User: The target is a glycosyltransferase from Megamonas funiformis, possibly a single domain of it: LYRKYKPLKETNEYILAIGRSNRDYDWLINEWSEINIKLYIISDEYKPVINIPNNVKIINNISGEEQYPYILGCKLLILPIKDSNICSGDTVLLTAMSFKKTVIITTPSTLAEMYIKDRINGLLVKKTHGELKKLVDMVEKENVNLGELARLSYKKNFSRFVMGKKVGKYIRIDI

The starting minibinder is: MSEELKKIVMELVKEILEFFGFEGDDDDDDYEEFVDELAQAIITYLKLNGLMSGIDEEDVKEIKNIIRQILN

Predicted starting complex, target first:
Amino acid sequence: LYRKYKPLKETNEYILAIGRSNRDYDWLINEWSEINIKLYIISDEYKPVINIPNNVKIINNISGEEQYPYILGCKLLILPIKDSNICSGDTVLLTAMSFKKTVIITTPSTLAEMYIKDRINGLLVKKTHGELKKLVDMVEKENVNLGELARLSYKKNFSRFVMGKKVGKYIRIDI
Amino acid sequence: MSEELKKIVMELVKEILEFFGFEGDDDDDDYEEFVDELAQAIITYLKLNGLMSGIDEEDVKEIKNIIRQILN
Repeated sequence: LYRKYKPLKETNEYILAIGRSNRDYDWLINEWSEINIKLYIISDEYKPVINIPNNVKIINNISGEEQYPYILGCKLLILPIKDSNICSGDTVLLTAMSFKKTVIITTPSTLAEMYIKDRINGLLVKKTHGELKKLVDMVEKENVNLGELARLSYKKNFSRFVMGKKVGKYIRIDI
Repeated sequence: MSEELKKIVMELVKEILEFFGFEGDDDDDDYEEFVDELAQAIITYLKLNGLMSGIDEEDVKEIKNIIRQILN
């Protein structure tokens, strides 16, 4: 892979959520009312019917490789899954893991069951009120970084697929 | 570390290696980098679960030794 990407200028100043479908952004925003970190939500499909805190921004018309600077620059990436039985967000998850990012995924969810061993290569959170704030506060207080093992998980998932990969190639991420 | 905590660390290392399917091509410089990364993951896990509140150099050394013992 020959693509190069730069993080946003706001590196490590925001937490990120990305996705069009099967995302519970109402839950995420409601829980964010007591969290003092900026939240960026990249979604074209979400139409909020609730009050949006001033530290939450909904961003439209950012797709594909345009998302990479946001992923590279985030403190954390969150996947707030709506229907636990629908597996969505694989591409976003794998991209974040390949960029050495710590990811929080709601549990239960098929996505979490497939890819995450809690507190090793990612973090799981129940949608019970207050649990996200407790987890985010702890991550900030303890400087939790699971990015190295997240990337290792990513490399394992592609090793069977990519034999003979050339020296100096960069990882190609499908959208 | 206590003997109980050492057992927890040993089991955690084994679970991580099994989960990731490592097959032993981590020689040379990559070996020590991997040991360091795995040790940090273990320390993070212990802190998150309230099993270890403070980490000194001897604790880190013992965790790395457990990792090396299992890898060999």

What is the site like?

Model: A target loop carrying Asp118, Arg119 and Ile120 lies beside a largely helical stretch from Met138 to Lys156, which mixes nonpolar and charged side chains. All structures and outcomes here are computed, not measured.

User: What do F19Y and F20Y do in the binder's first helix?

Model: The starting design has no reliable pose, so neither phenylalanine has known partners. This candidate is predicted to bind worse. It cannot be placed reliably either, leaving the result unexplained.

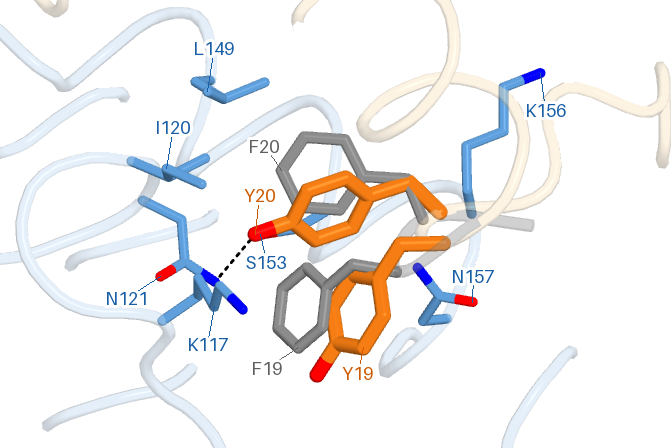
F19Y and F20Y near target Ile120, Asn121 and Leu149, with old side chains gray, new ones orange and target residues blue. Throughout, dashed lines are the polar contacts of just the one model drawn; the text follows the consensus of the predictions, so the two can differ.

User: What about F20L with N49D, in the second helix?

Model: Again the old contacts are unknown. The pair is predicted to bind better and becomes the running best. Binder Leu20 rests against target Leu152 and Ser153, while Asp49 forms a salt bridge with target Arg119. Either nonpolar fit or charge pairing could be responsible.

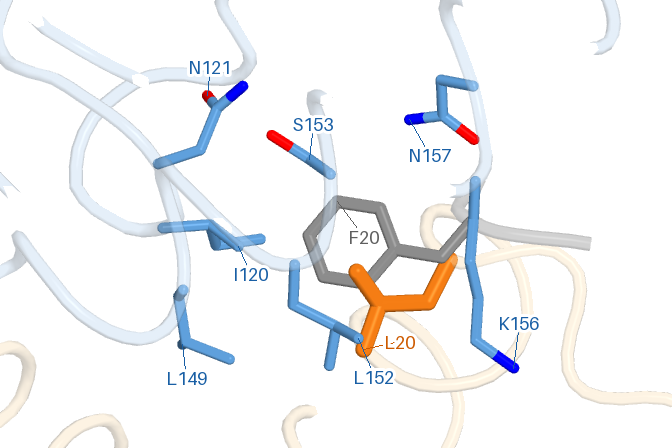
F20L near target Leu149, Leu152 and Ser153.

User: And E37S, A41S and L48K, along the second helix?

Model: Binder Glu37 presses against the like-charged target Glu148, Ala41 touches target Leu149, and Leu48 meets target Arg119, Met138 and Val144. The swaps are predicted to stabilize the complex, and all are kept.

The pose shifts. Binder Ser37 and Ser41 hydrogen-bond to the target backbone at Asn145 and Arg119 respectively, and Lys48 pairs with target Asp118, though binder Asp49 loses its salt bridge. Less repulsion and new polar bonds probably contribute.

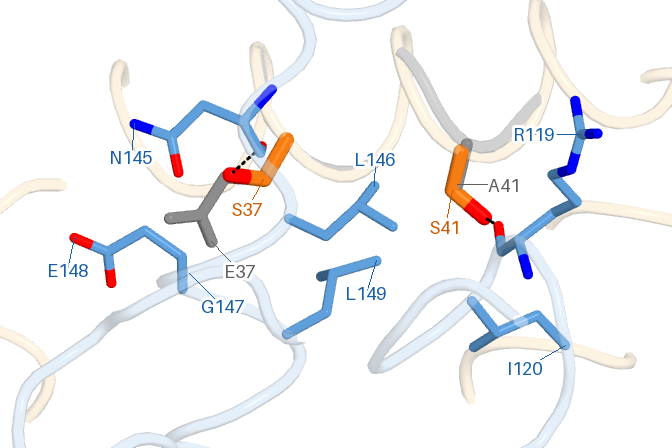
E37S and A41S near target Arg119, Asn145 and Glu148, with the old binder laid onto the new pose.

User: What does F19Y do alone?

Model: Binder Phe19 lies against target Lys117, Ile120 and Asn121, with its backbone bonded to target Asn157. This candidate is predicted to bind far better and becomes the running best. The ring still meets target Lys117 and Ile120, and Tyr19 now hydrogen-bonds to target Asn121. The added hydroxyl likely suits this partly polar spot.

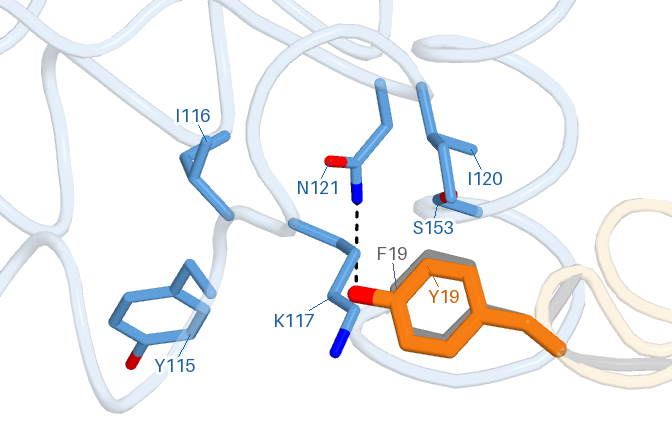
F19Y among target Lys117, Ile120 and Asn121.

User: How about F22M and E23F, in the loop after the first helix?

Model: Binder Phe22 touches target Leu152, and Glu23 forms a salt bridge with target Lys156. The pair is predicted to diminish binding sharply and is dropped. Binder Met22 finds no lasting partner, and Phe23 only grazes target Leu152. Binder Asp26 also switches from target Lys156 to Lys155. Losing both ring packing and a charge pair plausibly explains the cost.

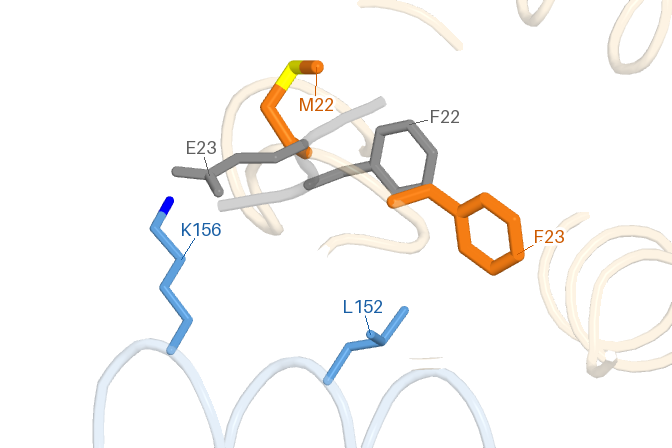
F22M and E23F beside target Leu152 and Lys156.

User: What happens with L20F and S37Q?

Model: Binder Leu20 nestles among target Ile120, Leu149 and Leu152. Ser37 bonds to the target's Asn145 backbone and touches its Glu148 and Leu149. The candidate is predicted to bind far worse, so the running best stands. No dependable pose emerges; both residues grow, but crowding is only a guess.

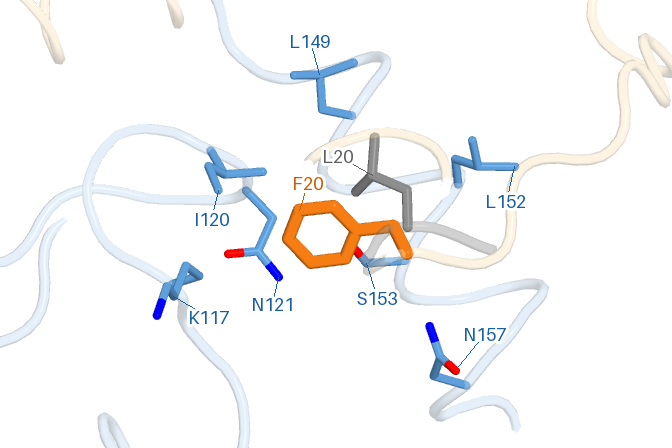
L20F near target Ile120, Leu149 and Leu152, with the variant laid onto the earlier design's pose.

User: And Q40S with Y45F, in the second helix?

Model: Binder Gln40 contacts target Val144, and Tyr45 leans on target Arg119. These swaps are predicted to boost binding and carry forward. Both contacts survive, while Ser40 adds a hydrogen bond to the target's Asn145 backbone and Phe45 reaches target Ile120. A short hydroxyl side chain may fit close to the backbone, and a less polar ring may suit the isoleucine.

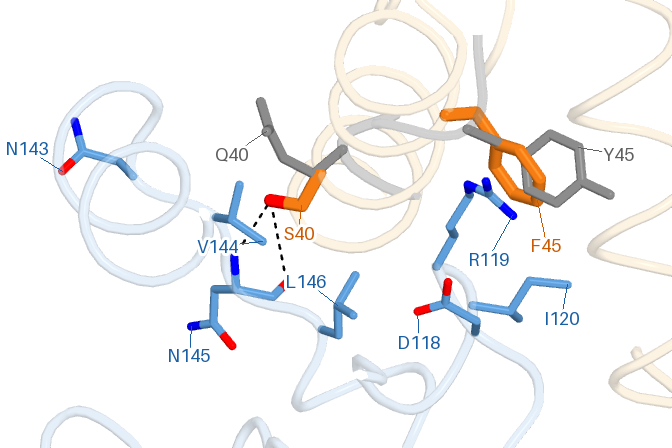
Q40S and Y45F near target Arg119, Ile120, Val144 and Asn145.

User: What do L20W and S37H do?

Model: Binder Leu20 still sits among target Ile120, Leu149 and Leu152, and Ser37 now bonds to the target backbone at both Asn145 and Glu148. The pair is predicted to destabilize the complex greatly and is discarded. The pose is too uncertain to give contacts, though one or both rings may be too bulky.

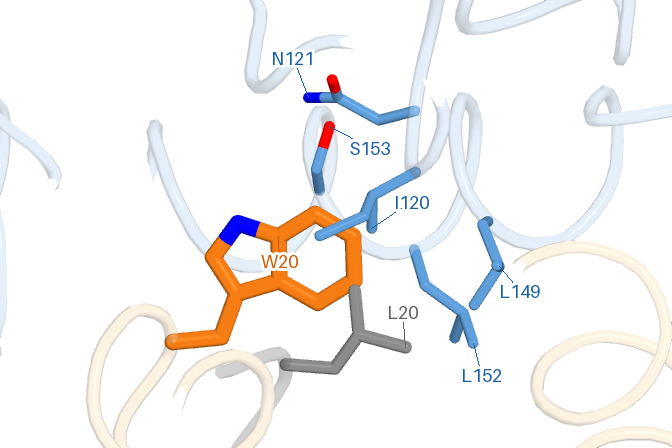
L20W near target Ile120, Leu149 and Leu152.

User: What about S40F and F45W?

Model: Binder Ser40 touches target Val144 and bonds to Asn145, while binder Phe45 covers target Arg119 and Ile120. This candidate is predicted to bind far worse and is set aside. Trp45 keeps that packing and adds a bond to the target's Asp118 backbone, but Phe40 merely brushes target Glu142, Asn143 and Asn145. Binder position 40 loses its hydrogen bond, and Ser37 loses one too. That suggests trouble at 40, without clearing the tryptophan.

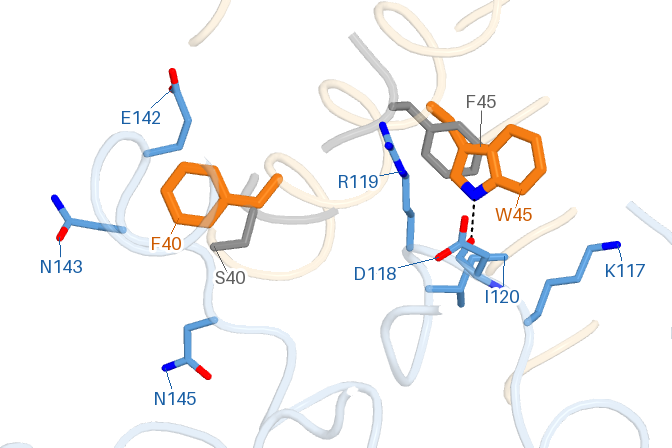
S40F and F45W near target Asp118, Arg119, Glu142 and Asn145.

User: How do E33A and T44V fare, also in the second helix?

Model: Binder Glu33 pairs with target Lys100 but sits against the negative target Glu148. Thr44 touches target Arg119. The swaps are predicted to stabilize the complex, giving a new running best. Ala33 gives up the salt bridge but meets target Glu148 without repulsion, and Val44 fits among target Arg119, Leu123, Met138 and Val144. Trading a hydroxyl for a methyl probably suits that largely nonpolar pocket, although either swap could drive the gain.

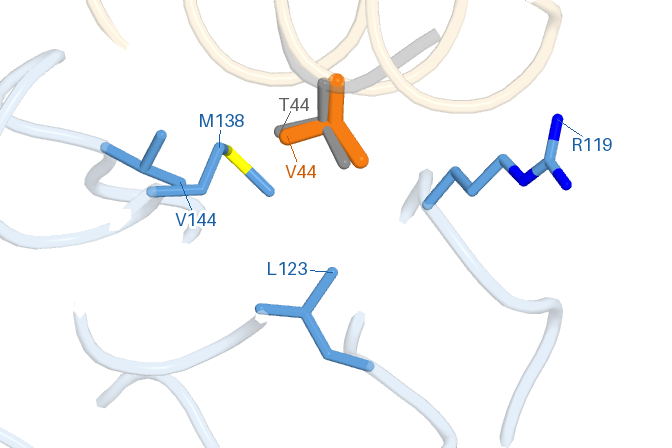
T44V among target Arg119, Leu123, Met138 and Val144.

User: And S40H with S41W?

Model: These binder serines bond to the target backbone at Asn145 and Arg119. Replacing them is predicted to diminish binding severely, so both serines stay. The candidate has no trustworthy pose, perhaps because rings cannot fit where the chains approach so closely.

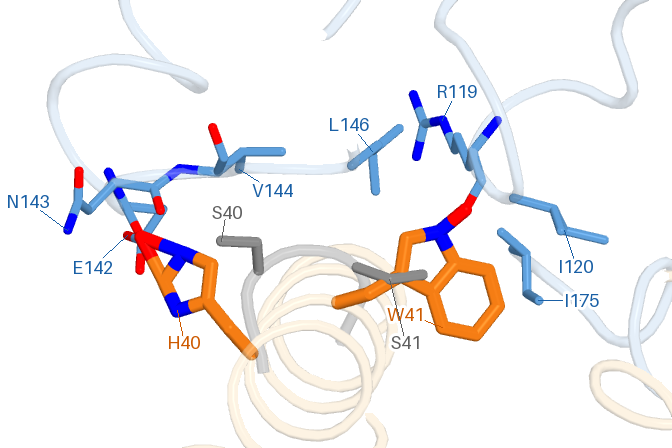
S40H and S41W near target Arg119, Ile120 and Val144.

User: What comes of F22Y and I43K?

Model: Binder Phe22 rests on target Leu152, and Ile43, in the second helix, on target Glu142. The candidate is predicted to bind about as well, and the running best stays. Tyr22 preserves the ring contact, and Lys43 hydrogen-bonds to the backbone of target Glu142, apparently an even exchange.

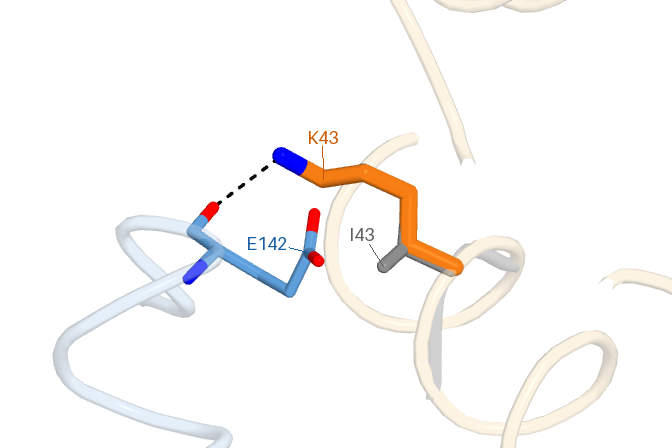
I43K beside target Glu142.

User: What if I43K comes with S53D?

Model: Binder Ile43 touches target Glu142, while Ser53, in a binder loop, has no regular partner. Binding is predicted to stay roughly level, and neither swap is kept. Binder Lys43 makes the same backbone bond and Asp53 remains unengaged, suggesting that neither adds much.

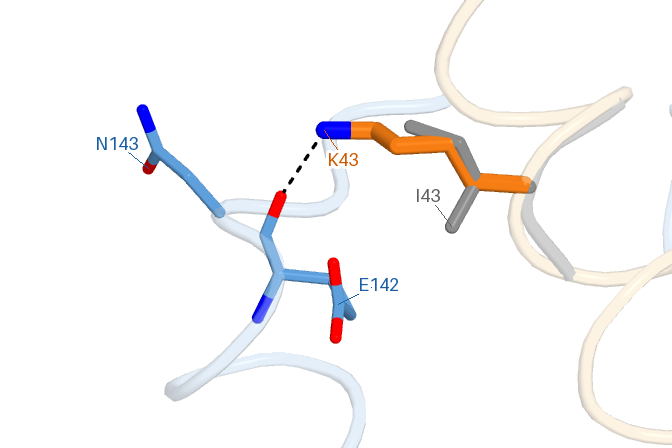
I43K beside target Glu142 and Asn143.

User: How about L20M and D49E?

Model: Binder Leu20 contacts target Ile120, Leu149 and Leu152, and Asp49 is again paired with target Arg119. This candidate is predicted to bind worse and is dropped. Binder Met20 retains those partners and adds target Ser153, and Glu49 keeps the salt bridge, so the contacts do not explain the loss. Longer, more flexible side chains may cost more to hold still.

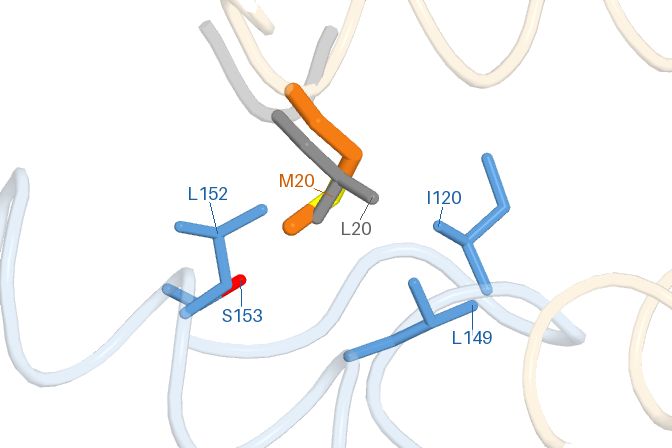
L20M among target Ile120, Leu149, Leu152 and Ser153.

User: And L20F, F45N and K47S together?

Model: Binder Leu20 occupies the same patch, and Phe45 covers target Arg119 and Ile120. Lys47, in the binder's second helix, touches target Met138 and pairs with target Glu142. The swaps are predicted to destabilize the complex greatly, and none is kept. Binder Phe20 still reaches the patch, but Asn45 loses target Ile120, and Ser47 loses the salt bridge and only skims target Met138. Those losses may matter, as may the larger ring.

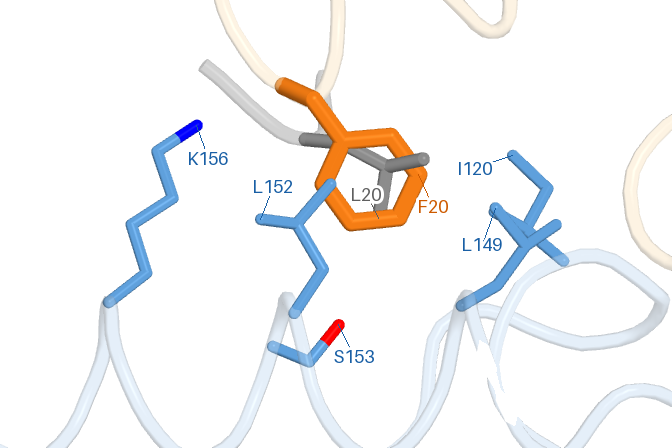
L20F near target Ile120, Leu149, Leu152 and Lys156.

User: Which design is best overall?

Model: The one carrying F19Y, F20L, E33A, E37S, Q40S, A41S, T44V, Y45F, L48K and N49D. It is predicted to bind far better than the start, with a confidently modelled interface: MSEELKKIVMELVKEILEYLGFEGDDDDDDYEAFVDSLASSIIVFLKKDGLMSGIDEEDVKEIKNIIRQILN

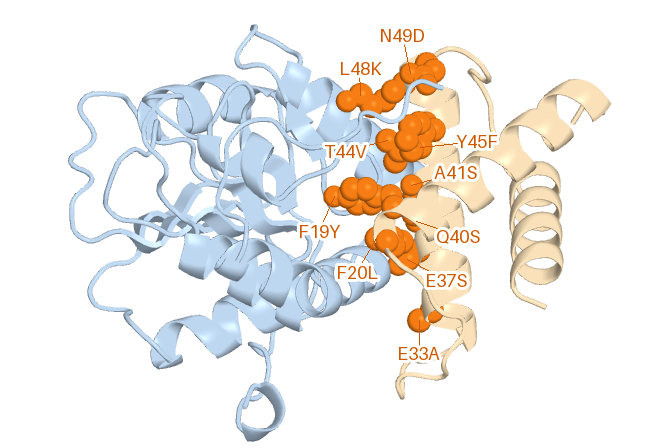
The whole final complex, with the target pale blue, the binder pale orange and side chains that differ from the start as orange spheres.

User: What does this target want from a binder?

Model: The predictions favor nonpolar side chains matched to the space: binder Leu20 against target Ile120, Leu149 and Leu152, binder Val44 against target Leu123, Met138 and Val144, and binder Phe45 over target Arg119 and Ile120. Tyrosine at binder position 19 is the only gain isolated by a single swap, though its hydrogen bond to target Asn121 is absent from the final model.

They also favor serines at binder positions 37, 40 and 41, small enough to bond to the target backbone. Around these, binder Glu23, Asp27, Lys47, Lys48 and Asp49 complement target Lys156, Lys155, Glu142, Asp118 and Arg119, respectively.

The warnings come from combined swaps, so each is less certain. The predictions favor avoiding anything bulkier or longer than leucine at binder position 20, large replacements for the serines, acidic residues facing target Glu148, and swaps that give up the packing at binder positions 22 and 45 or the charge pairs at 23 and 47.